Mutating a nanobody against Arabidopsis RRP4

The target is the exosome complex component RRP4 homolog (RRP4) from Arabidopsis thaliana.

Target sequence: MVMRKLQLPLSQTQKVRFERAIERLQSLSSSANSDASVIVTDSIPVNHDDAFLKGHGTSEVDGELLATVCGVVERVDKLVYVRTLRARYKPEVGDIVVGRVIEVAQKRWRVELNFNQDGVLMLSSMNMPDGIQRRRTSVDELNMRNIFVEHDVVCAEVRNFQHDGSLQLQARSQKYGKLEKGQLLKVDPYLVKRSKHHFHYVESLGIDLIIGCNGFIWVGEHVEVRDPMAIDDQKDEEMISSSSTGKEQSHIPLETRQTICRIGNAIRVLSNLGFTVTLEVIMETVNLSNSKNIDIHDMLGSEFHVVVAENEAERRRTKRKK

Starting nanobody, numbered sequentially along the chain: QVQLVESGGGLVQAGGSLRLSCAASGRTFSYYGMAWFRRAPGKEREFVAAITWSGDSTFYTDSVKGRFTISRDHAKNTVSLQMNSLRPEDTAVYYCAAQSYWLFTYSEYDYWGQGTRVTVSA

Computed backbone of the complex, before any changes:
Amino acid sequence: MVMRKLQLPLSQTQKVRFERAIERLQSLSSSANSDASVIVTDSIPVNHDDAFLKGHGTSEVDGELLATVCGVVERVDKLVYVRTLRARYKPEVGDIVVGRVIEVAQKRWRVELNFNQDGVLMLSSMNMPDGIQRRRTSVDELNMRNIFVEHDVVCAEVRNFQHDGSLQLQARSQKYGKLEKGQLLKVDPYLVKRSKHHFHYVESLGIDLIIGCNGFIWVGEHVEVRDPMAIDDQKDEEMISSSSTGKEQSHIPLETRQTICRIGNAIRVLSNLGFTVTLEVIMETVNLSNSKNIDIHDMLGSEFHVVVAENEAERRRTKRKK
Amino acid sequence: QVQLVESGGGLVQAGGSLRLSCAASGRTFSYYGMAWFRRAPGKEREFVAAITWSGDSTFYTDSVKGRFTISRDHAKNTVSLQMNSLRPEDTAVYYCAAQSYWLFTYSEYDYWGQGTRVTVSA
Repeated sequence: MVMRKLQLPLSQTQKVRFERAIERLQSLSSSANSDASVIVTDSIPVNHDDAFLKGHGTSEVDGELLATVCGVVERVDKLVYVRTLRARYKPEVGDIVVGRVIEVAQKRWRVELNFNQDGVLMLSSMNMPDGIQRRRTSVDELNMRNIFVEHDVVCAEVRNFQHDGSLQLQARSQKYGKLEKGQLLKVDPYLVKRSKHHFHYVESLGIDLIIGCNGFIWVGEHVEVRDPMAIDDQKDEEMISSSSTGKEQSHIPLETRQTICRIGNAIRVLSNLGFTVTLEVIMETVNLSNSKNIDIHDMLGSEFHVVVAENEAERRRTKRKK
Repeated sequence: QVQLVESGGGLVQAGGSLRLSCAASGRTFSYYGMAWFRRAPGKEREFVAAITWSGDSTFYTDSVKGRFTISRDHAKNTVSLQMNSLRPEDTAVYYCAAQSYWLFTYSEYDYWGQGTRVTVSA
């Protein structure tokens, strides 16, 4: 058994606990899920009595077949190889994504998505901030920085691919647009599964969670979806005030900011351990940190990573019994 | 409690440079966003610059873009404001501020320094 290499120093007792948890997870994976998943330096079981051929992502060291890349072990006849998990996002039309604005250009924004090329959000492909359906004007083009600026976090949908391979995005629903008062977490895309529900409201905490198909995850204060067109006499006032003054922002209690940070750290720990990131697992990890009295600052430490690995092993064991 | 102590203020001629520093003392949290604000005589306190806890994003008010640079040193738990091409309108008391558990687009700050005066003569 090759011990998984955490980036954190482990005490001897932590190493033993972590190795035990990893061994149990691998055993449960063999009986319930794909048992072929490996990380770099994992040992790949082979029958040395049978001939086998070493394929991509494998190397033999001291009579032991080791993975040299992360992925899924596949066996075809005598060939043993590792099919790599994609570290970069592989887009599909209709995907919900979260990204960061990196450029304000003429009639468009460039958005970072962890793809080979940037996403492009055209001014014409979004709802205007005032909510009024109208043609885009030269004034709108001059005021694009009132909508998004560099470093803004945005939620959008993949519309199609442009001929140069970049992604064309759209944001024509009230659920898309600028994300404010929160944190952006970046995990490998293979840790996120495409599902029917990428927008989550954690009502008990007042928190929105957006899990982008590209592995970018937003955790922020809950924002009620509002129809700005229902406010007849005050067109543009609220949008101008929020963009131009910044003085009318609501106070966020410290407890809410701590909660957002704790959820973000849970996602970071799950990502570091290579676990699939779902609402259920995130919230279990948050609850675990609270029950163990782990301070937010200590969540990224060695002990909590071990605790989370141990908890995931137990959770999967209990789930299998049912 | 976090205490913030500014230093580096003083008198400088227009076109000159000055470097402000802010040191956090006491117990610190890993997730401070840091910012500089200023108050000119007879005016409201205004935002100048901010930097995320990791240092990967910086923000500037329009009037200082290209002239001022905010940076931080995690080992020393300090944040600095390099001010170049100073103008008389930059004359103000400069305040260091910290936001626990930094959030994008959230602009309220939990801790404030006492300020350091910068005077730019014509």

All structures and binding effects described here are predicted by computation, and none comes from an experiment.

Round 1 introduces F59Y in the nanobody's CDR2 and T105D in its CDR3, a pair computed to be neutral. Binder Y59 rests against target R100 and H151, whereas F59 only grazes H151. D105 gives up the threonine's hydrogen bond to the backbone of target K181 and puts a negative charge near target E180. A gain and a loss may be cancelling. The starting design remains the parent.

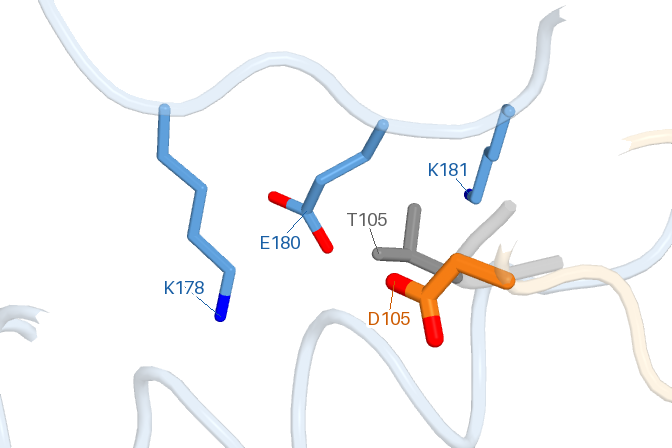
T105D beside target K178, E180 and K181, with the old side chain in gray, the new one in orange and target residues in blue. In every panel, a dashed line is a polar contact in that particular model; only those that persist from model to model count as bonds in the text.

Round 2 combines R27F in CDR1 with T105D and is computed to be strongly unfavorable. In the parent, R27 has no stable target partner and T105 bonds to target K181. The mutant cannot be placed reliably on RRP4, so contacts do not explain the loss. Both mutations are dropped.

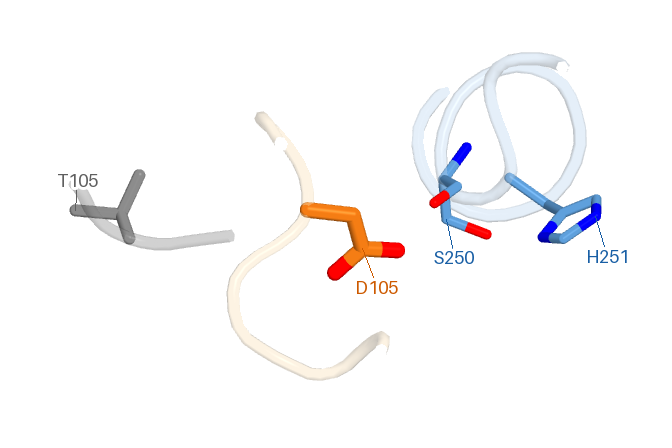
T105D with target S250 and H251, the parent superimposed on the mutant's pose.

In round 3, F59Y with T105G is computed to make little difference. Binder Y59 lies against target H151, while G105 loses the hydrogen bond and only brushes target E180 and K181. Elsewhere, binder Y101 gains a hydrogen bond to target H297, and binder F104 gains packing against target G182 and Q183. The threonine's bond appears dispensable in this combination. The parent is unchanged.

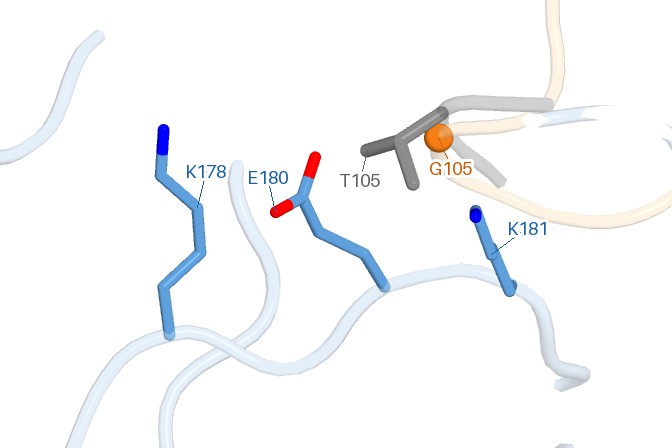
T105G beside target K178, E180 and K181.

Round 4 makes S57Y and F59Y in CDR2, and the computed effect is highly unfavorable. The parent's S57 lightly touches target R100 and H151, and its F59 grazes H151. With both tyrosines present, the binder has no dependable predicted position, which leaves the cause unclear. The pair is not kept.

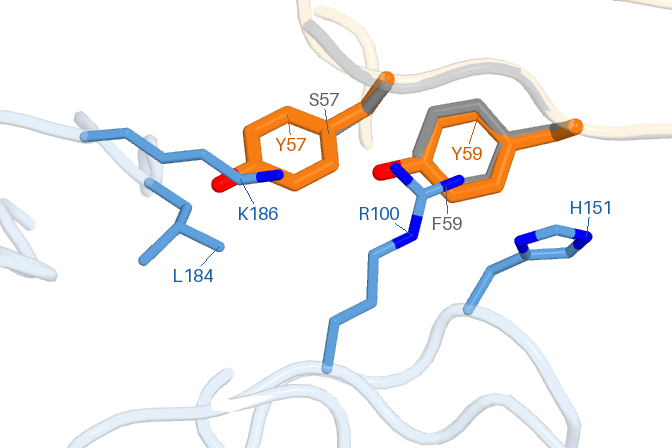
S57Y and F59Y with target R100, H151, L184 and K186, the parent superimposed on the mutant's pose.

Round 5 brings together T52D, S57E, F59Y and T105G, which are computed to be strongly favorable. In place of the serine's glancing contact, binder E57 forms salt bridges with target R100 and K186. Y59 sits against target H151, G105 skims target K181, and CDR2 position 52 has no lasting contact before or after. The backbone hydrogen bond of binder S100 moves from target R257 to H297, and binder Y31 and Y32 gain packing against target L300 and H297, respectively.

Since F59Y with T105G is neutral in round 3, the gain seems to depend on adding T52D, S57E or both. An acid meeting two basic side chains is a plausible reason, although neither mutation is tested alone. This design becomes the parent.

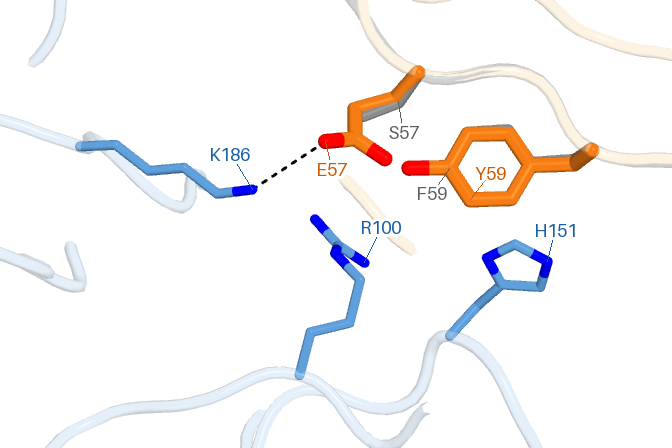
S57E and F59Y with target R100, H151 and K186, the previous design overlaid on the new pose.

Round 6 applies the reversions D52T, E57S and Y59F, and the set is computed to be unfavorable. Binder S57 offers a hydrogen bond to target R100 in place of the salt bridges, while F59 still lies against target H151. Binder Y31 and Y32 lose their new packing, and binder S100 returns to target R257. The CDR2 mutations evidently help as a group, since T105G alone does not match the parent. All three are retained.

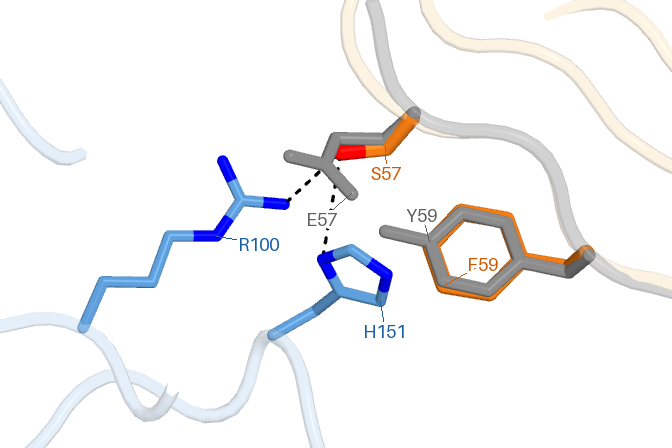
E57S and Y59F with target R100 and H151, the previous design overlaid on the new pose.

In round 7, W53D in CDR2 and S100P and Y111S in CDR3 are together computed to be favorable. D53 abandons the tryptophan's packing against target R268 and L300. The backbone of binder P100 bonds to target R257, where S100 bonds to H297, and position 111 has no regular target contact in either form. Binder Y31 leaves target L300, settles against C261 and I296, and hydrogen bonds to N265, while binder Y32 and Y59 lose their packing. The reseating of Y31 may outweigh the lost contacts, but no single mutation can be credited. All three pass into the new parent.

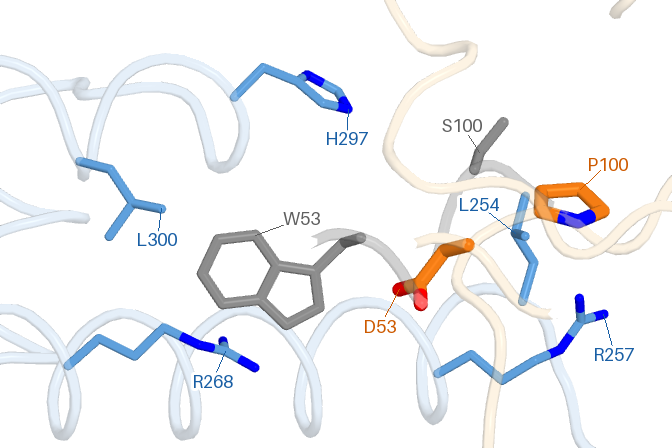
S100P and W53D with target L254, R257, R268, H297 and L300.

Round 8 tries Y31H, Y101N and G105N, with a strongly unfavorable computed result. In the parent, Y31 of CDR1 and Y101 of CDR3 together cover a helical target surface that includes L254, R257, Q258, C261, I296 and H297, while G105 hardly meets the target. No reliable placement emerges for the mutant. Smaller polar side chains probably cover that surface poorly, though N105 could also contribute. The parent stands.

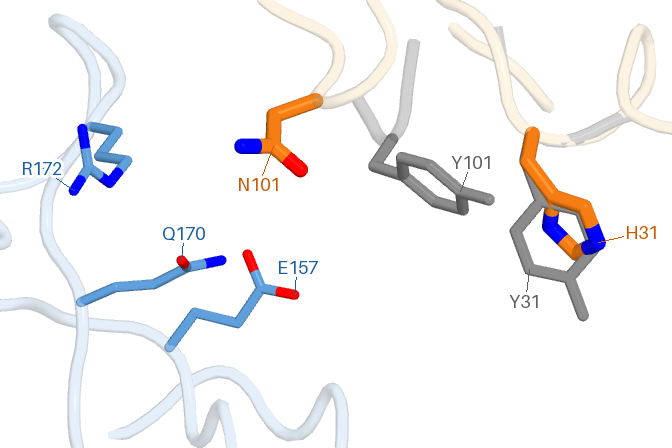
Y101N and Y31H with target E157, Q170 and R172, the parent superimposed on the mutant's pose.

Round 9 combines Y31H, D52S and E57Y and is computed to be about neutral. Binder H31 keeps contact with target H297 but loses C261, I296 and the hydrogen bond to N265. Y57 trades the salt bridge with target R100 for packing against R100 and H151, and position 52 still has no partner. Binder Y59 regains target H151, while framework K65 approaches the similarly charged target R145. An aromatic ring can lie along arginine and histidine side chains, which may compensate for what is lost. None of the three is adopted in this round.

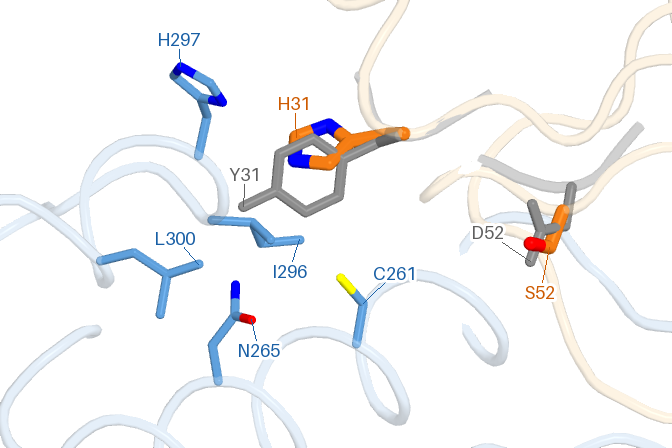
Y31H and D52S with target C261, N265, I296, H297 and L300.

In round 10, D52S with E57H is computed to be unfavorable. Binder H57 rests against target R100 without the salt bridge, and S52, like D52, makes no lasting contact. Added packing of binder Y59 against target H151 and binder E108 against target H251 does not make up the difference. Histidine may supply neither the charge of glutamate nor the wider coverage of tyrosine, although D52S could share the blame. The parent is kept.

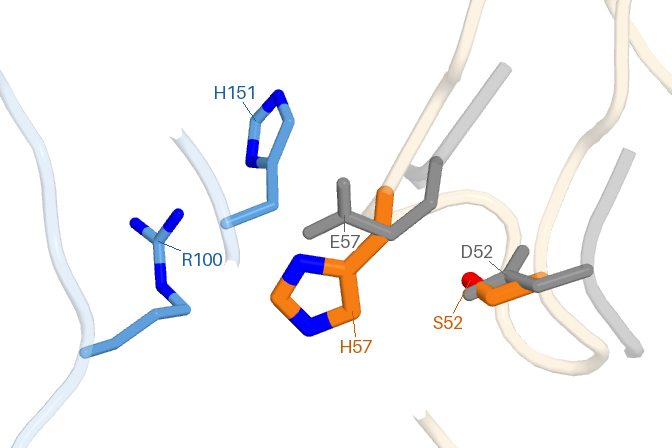
E57H and D52S with target R100 and H151.

Round 11 introduces S30R, E57Y, P100E and S107D, a set computed to be slightly favorable. Binder Y57 again exchanges the salt bridge for packing against target R100 and H151, with Y59 also meeting H151. Binder E100 preserves the backbone bond to target R257 and adds contact with L254. Positions 30 in CDR1 and 107 in CDR3 have no stable partner before or after. Binder R27 loses a salt bridge with target D298, and binder K65 nears target R145, so electrostatic costs may offset part of the added packing. The four mutations carry forward as the parent.

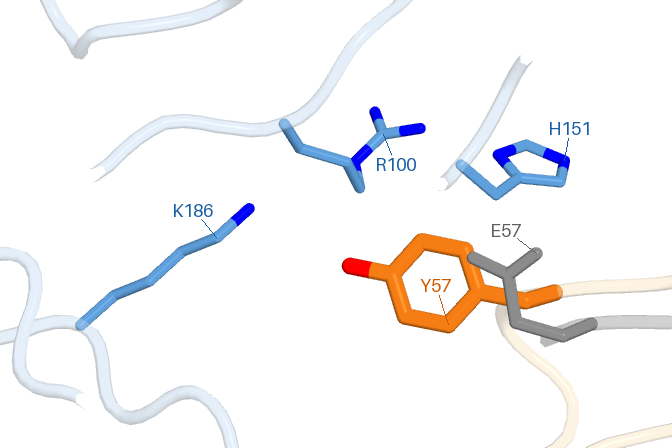
E57Y beside target R100, H151 and K186.

Round 12 makes the single reversion D107S, which is computed to be neutral. Binder S107 just reaches target Q249, where D107 has no consistent contact. Other contacts shuffle, with target H297 gaining a hydrogen bond from binder R27 and losing one from binder Y101. The acid at 107 therefore seems to add little to the previous round's gain. The parent keeps D107.

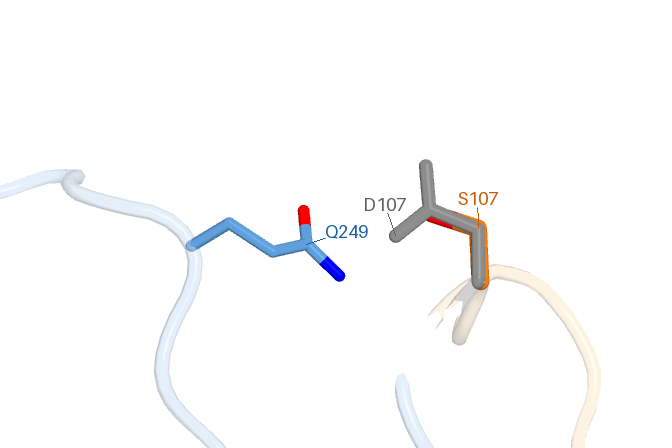
D107S beside target Q249.

Round 13 tests R30S, D52S and A98R, and the trio is computed to be very unfavorable. None of these positions holds a target contact before or after. However, binder Y31 loses target C261 and its bond to N265, and binder T28 loses target H297, while the backbone of binder W102 gains a bond to target Q183. The effect looks indirect, perhaps because a long, charged side chain at the base of CDR3 disturbs the neighboring loops. The mutations are discarded.

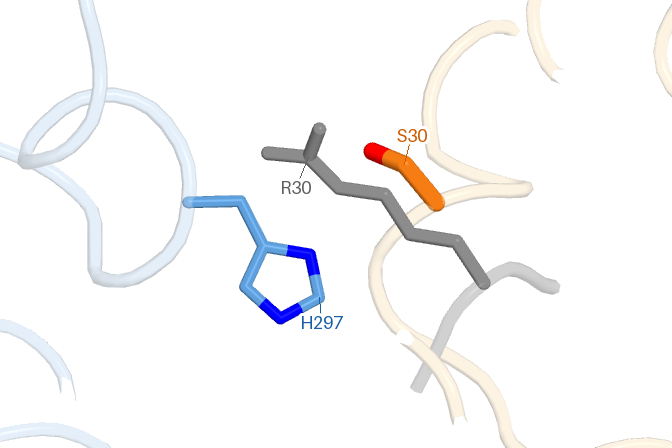
R30S with target H297.

Round 14 pairs D52S with A98K and is computed to be strongly unfavorable. Neither position engages the target, yet binder Y31 again loses target C261 and N265, this time bonding to the backbone of H297. Binder Y57 shifts from target H151 to L184 and K186. Because D52S also occurs in the neutral round 9, the large basic residue at 98 is the likelier cause, though it is never tested alone. The parent is unchanged.

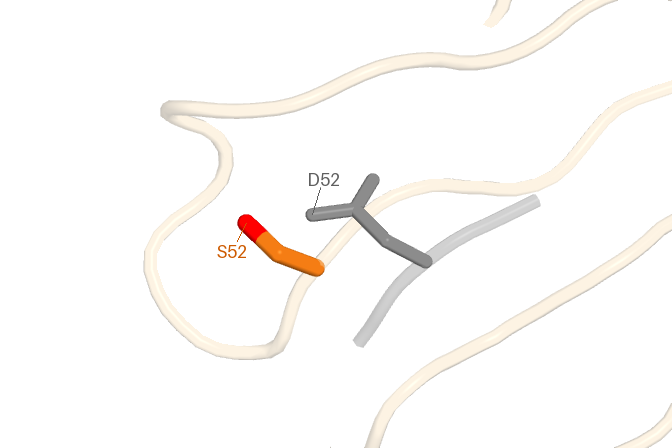
D52S, with no target residue near enough to be drawn.

The best design overall comes from round 11 and is computed to be far more favorable than the start, with a confidently predicted interface. It carries S30R, T52D, W53D, S57Y, F59Y, S100E, T105G, S107D and Y111S.

Final sequence: QVQLVESGGGLVQAGGSLRLSCAASGRTFRYYGMAWFRRAPGKEREFVAAIDDSGDYTYYTDSVKGRFTISRDHAKNTVSLQMNSLRPEDTAVYYCAAQEYWLFGYDEYDSWGQGTRVTVSA

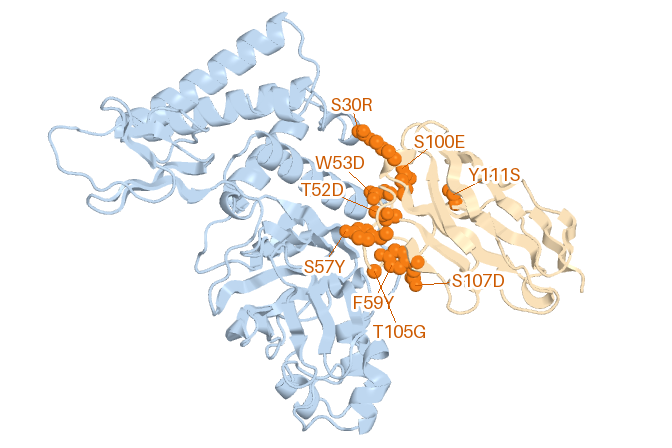
The whole final complex, with the target in pale blue, the binder in pale orange and side chains that differ from the start as orange spheres.

The predictions favor a binder that covers RRP4's helical surface with aromatic side chains able to hydrogen bond. Binder Y101 spans target L254, R257, Q258, C261 and I296, and binder Y31 meets target C261, N265, I296 and H297. CDR3 also supplies hydrophobic L103 against target I260, F104 against target V153, L184 and W218, Y106 against target H251 and I252, and acidic D110 paired with target R257. These four are never mutated, so their importance is inferred from contacts alone. Binder position 100 bonds through its backbone and accepts serine, proline or glutamate.

In CDR2, the predictions favor glutamate or tyrosine at 57 facing target R100, with an aromatic residue at 59 near target H151. Context matters, since the Y57 and Y59 pair in the final design is highly unfavorable in the starting one. Position 105 tolerates glycine, and 107 takes serine or aspartate. The combinations to avoid are those that replace both Y31 and Y101 with smaller polar residues, or that join D52S to histidine at 57 or to arginine or lysine at 98.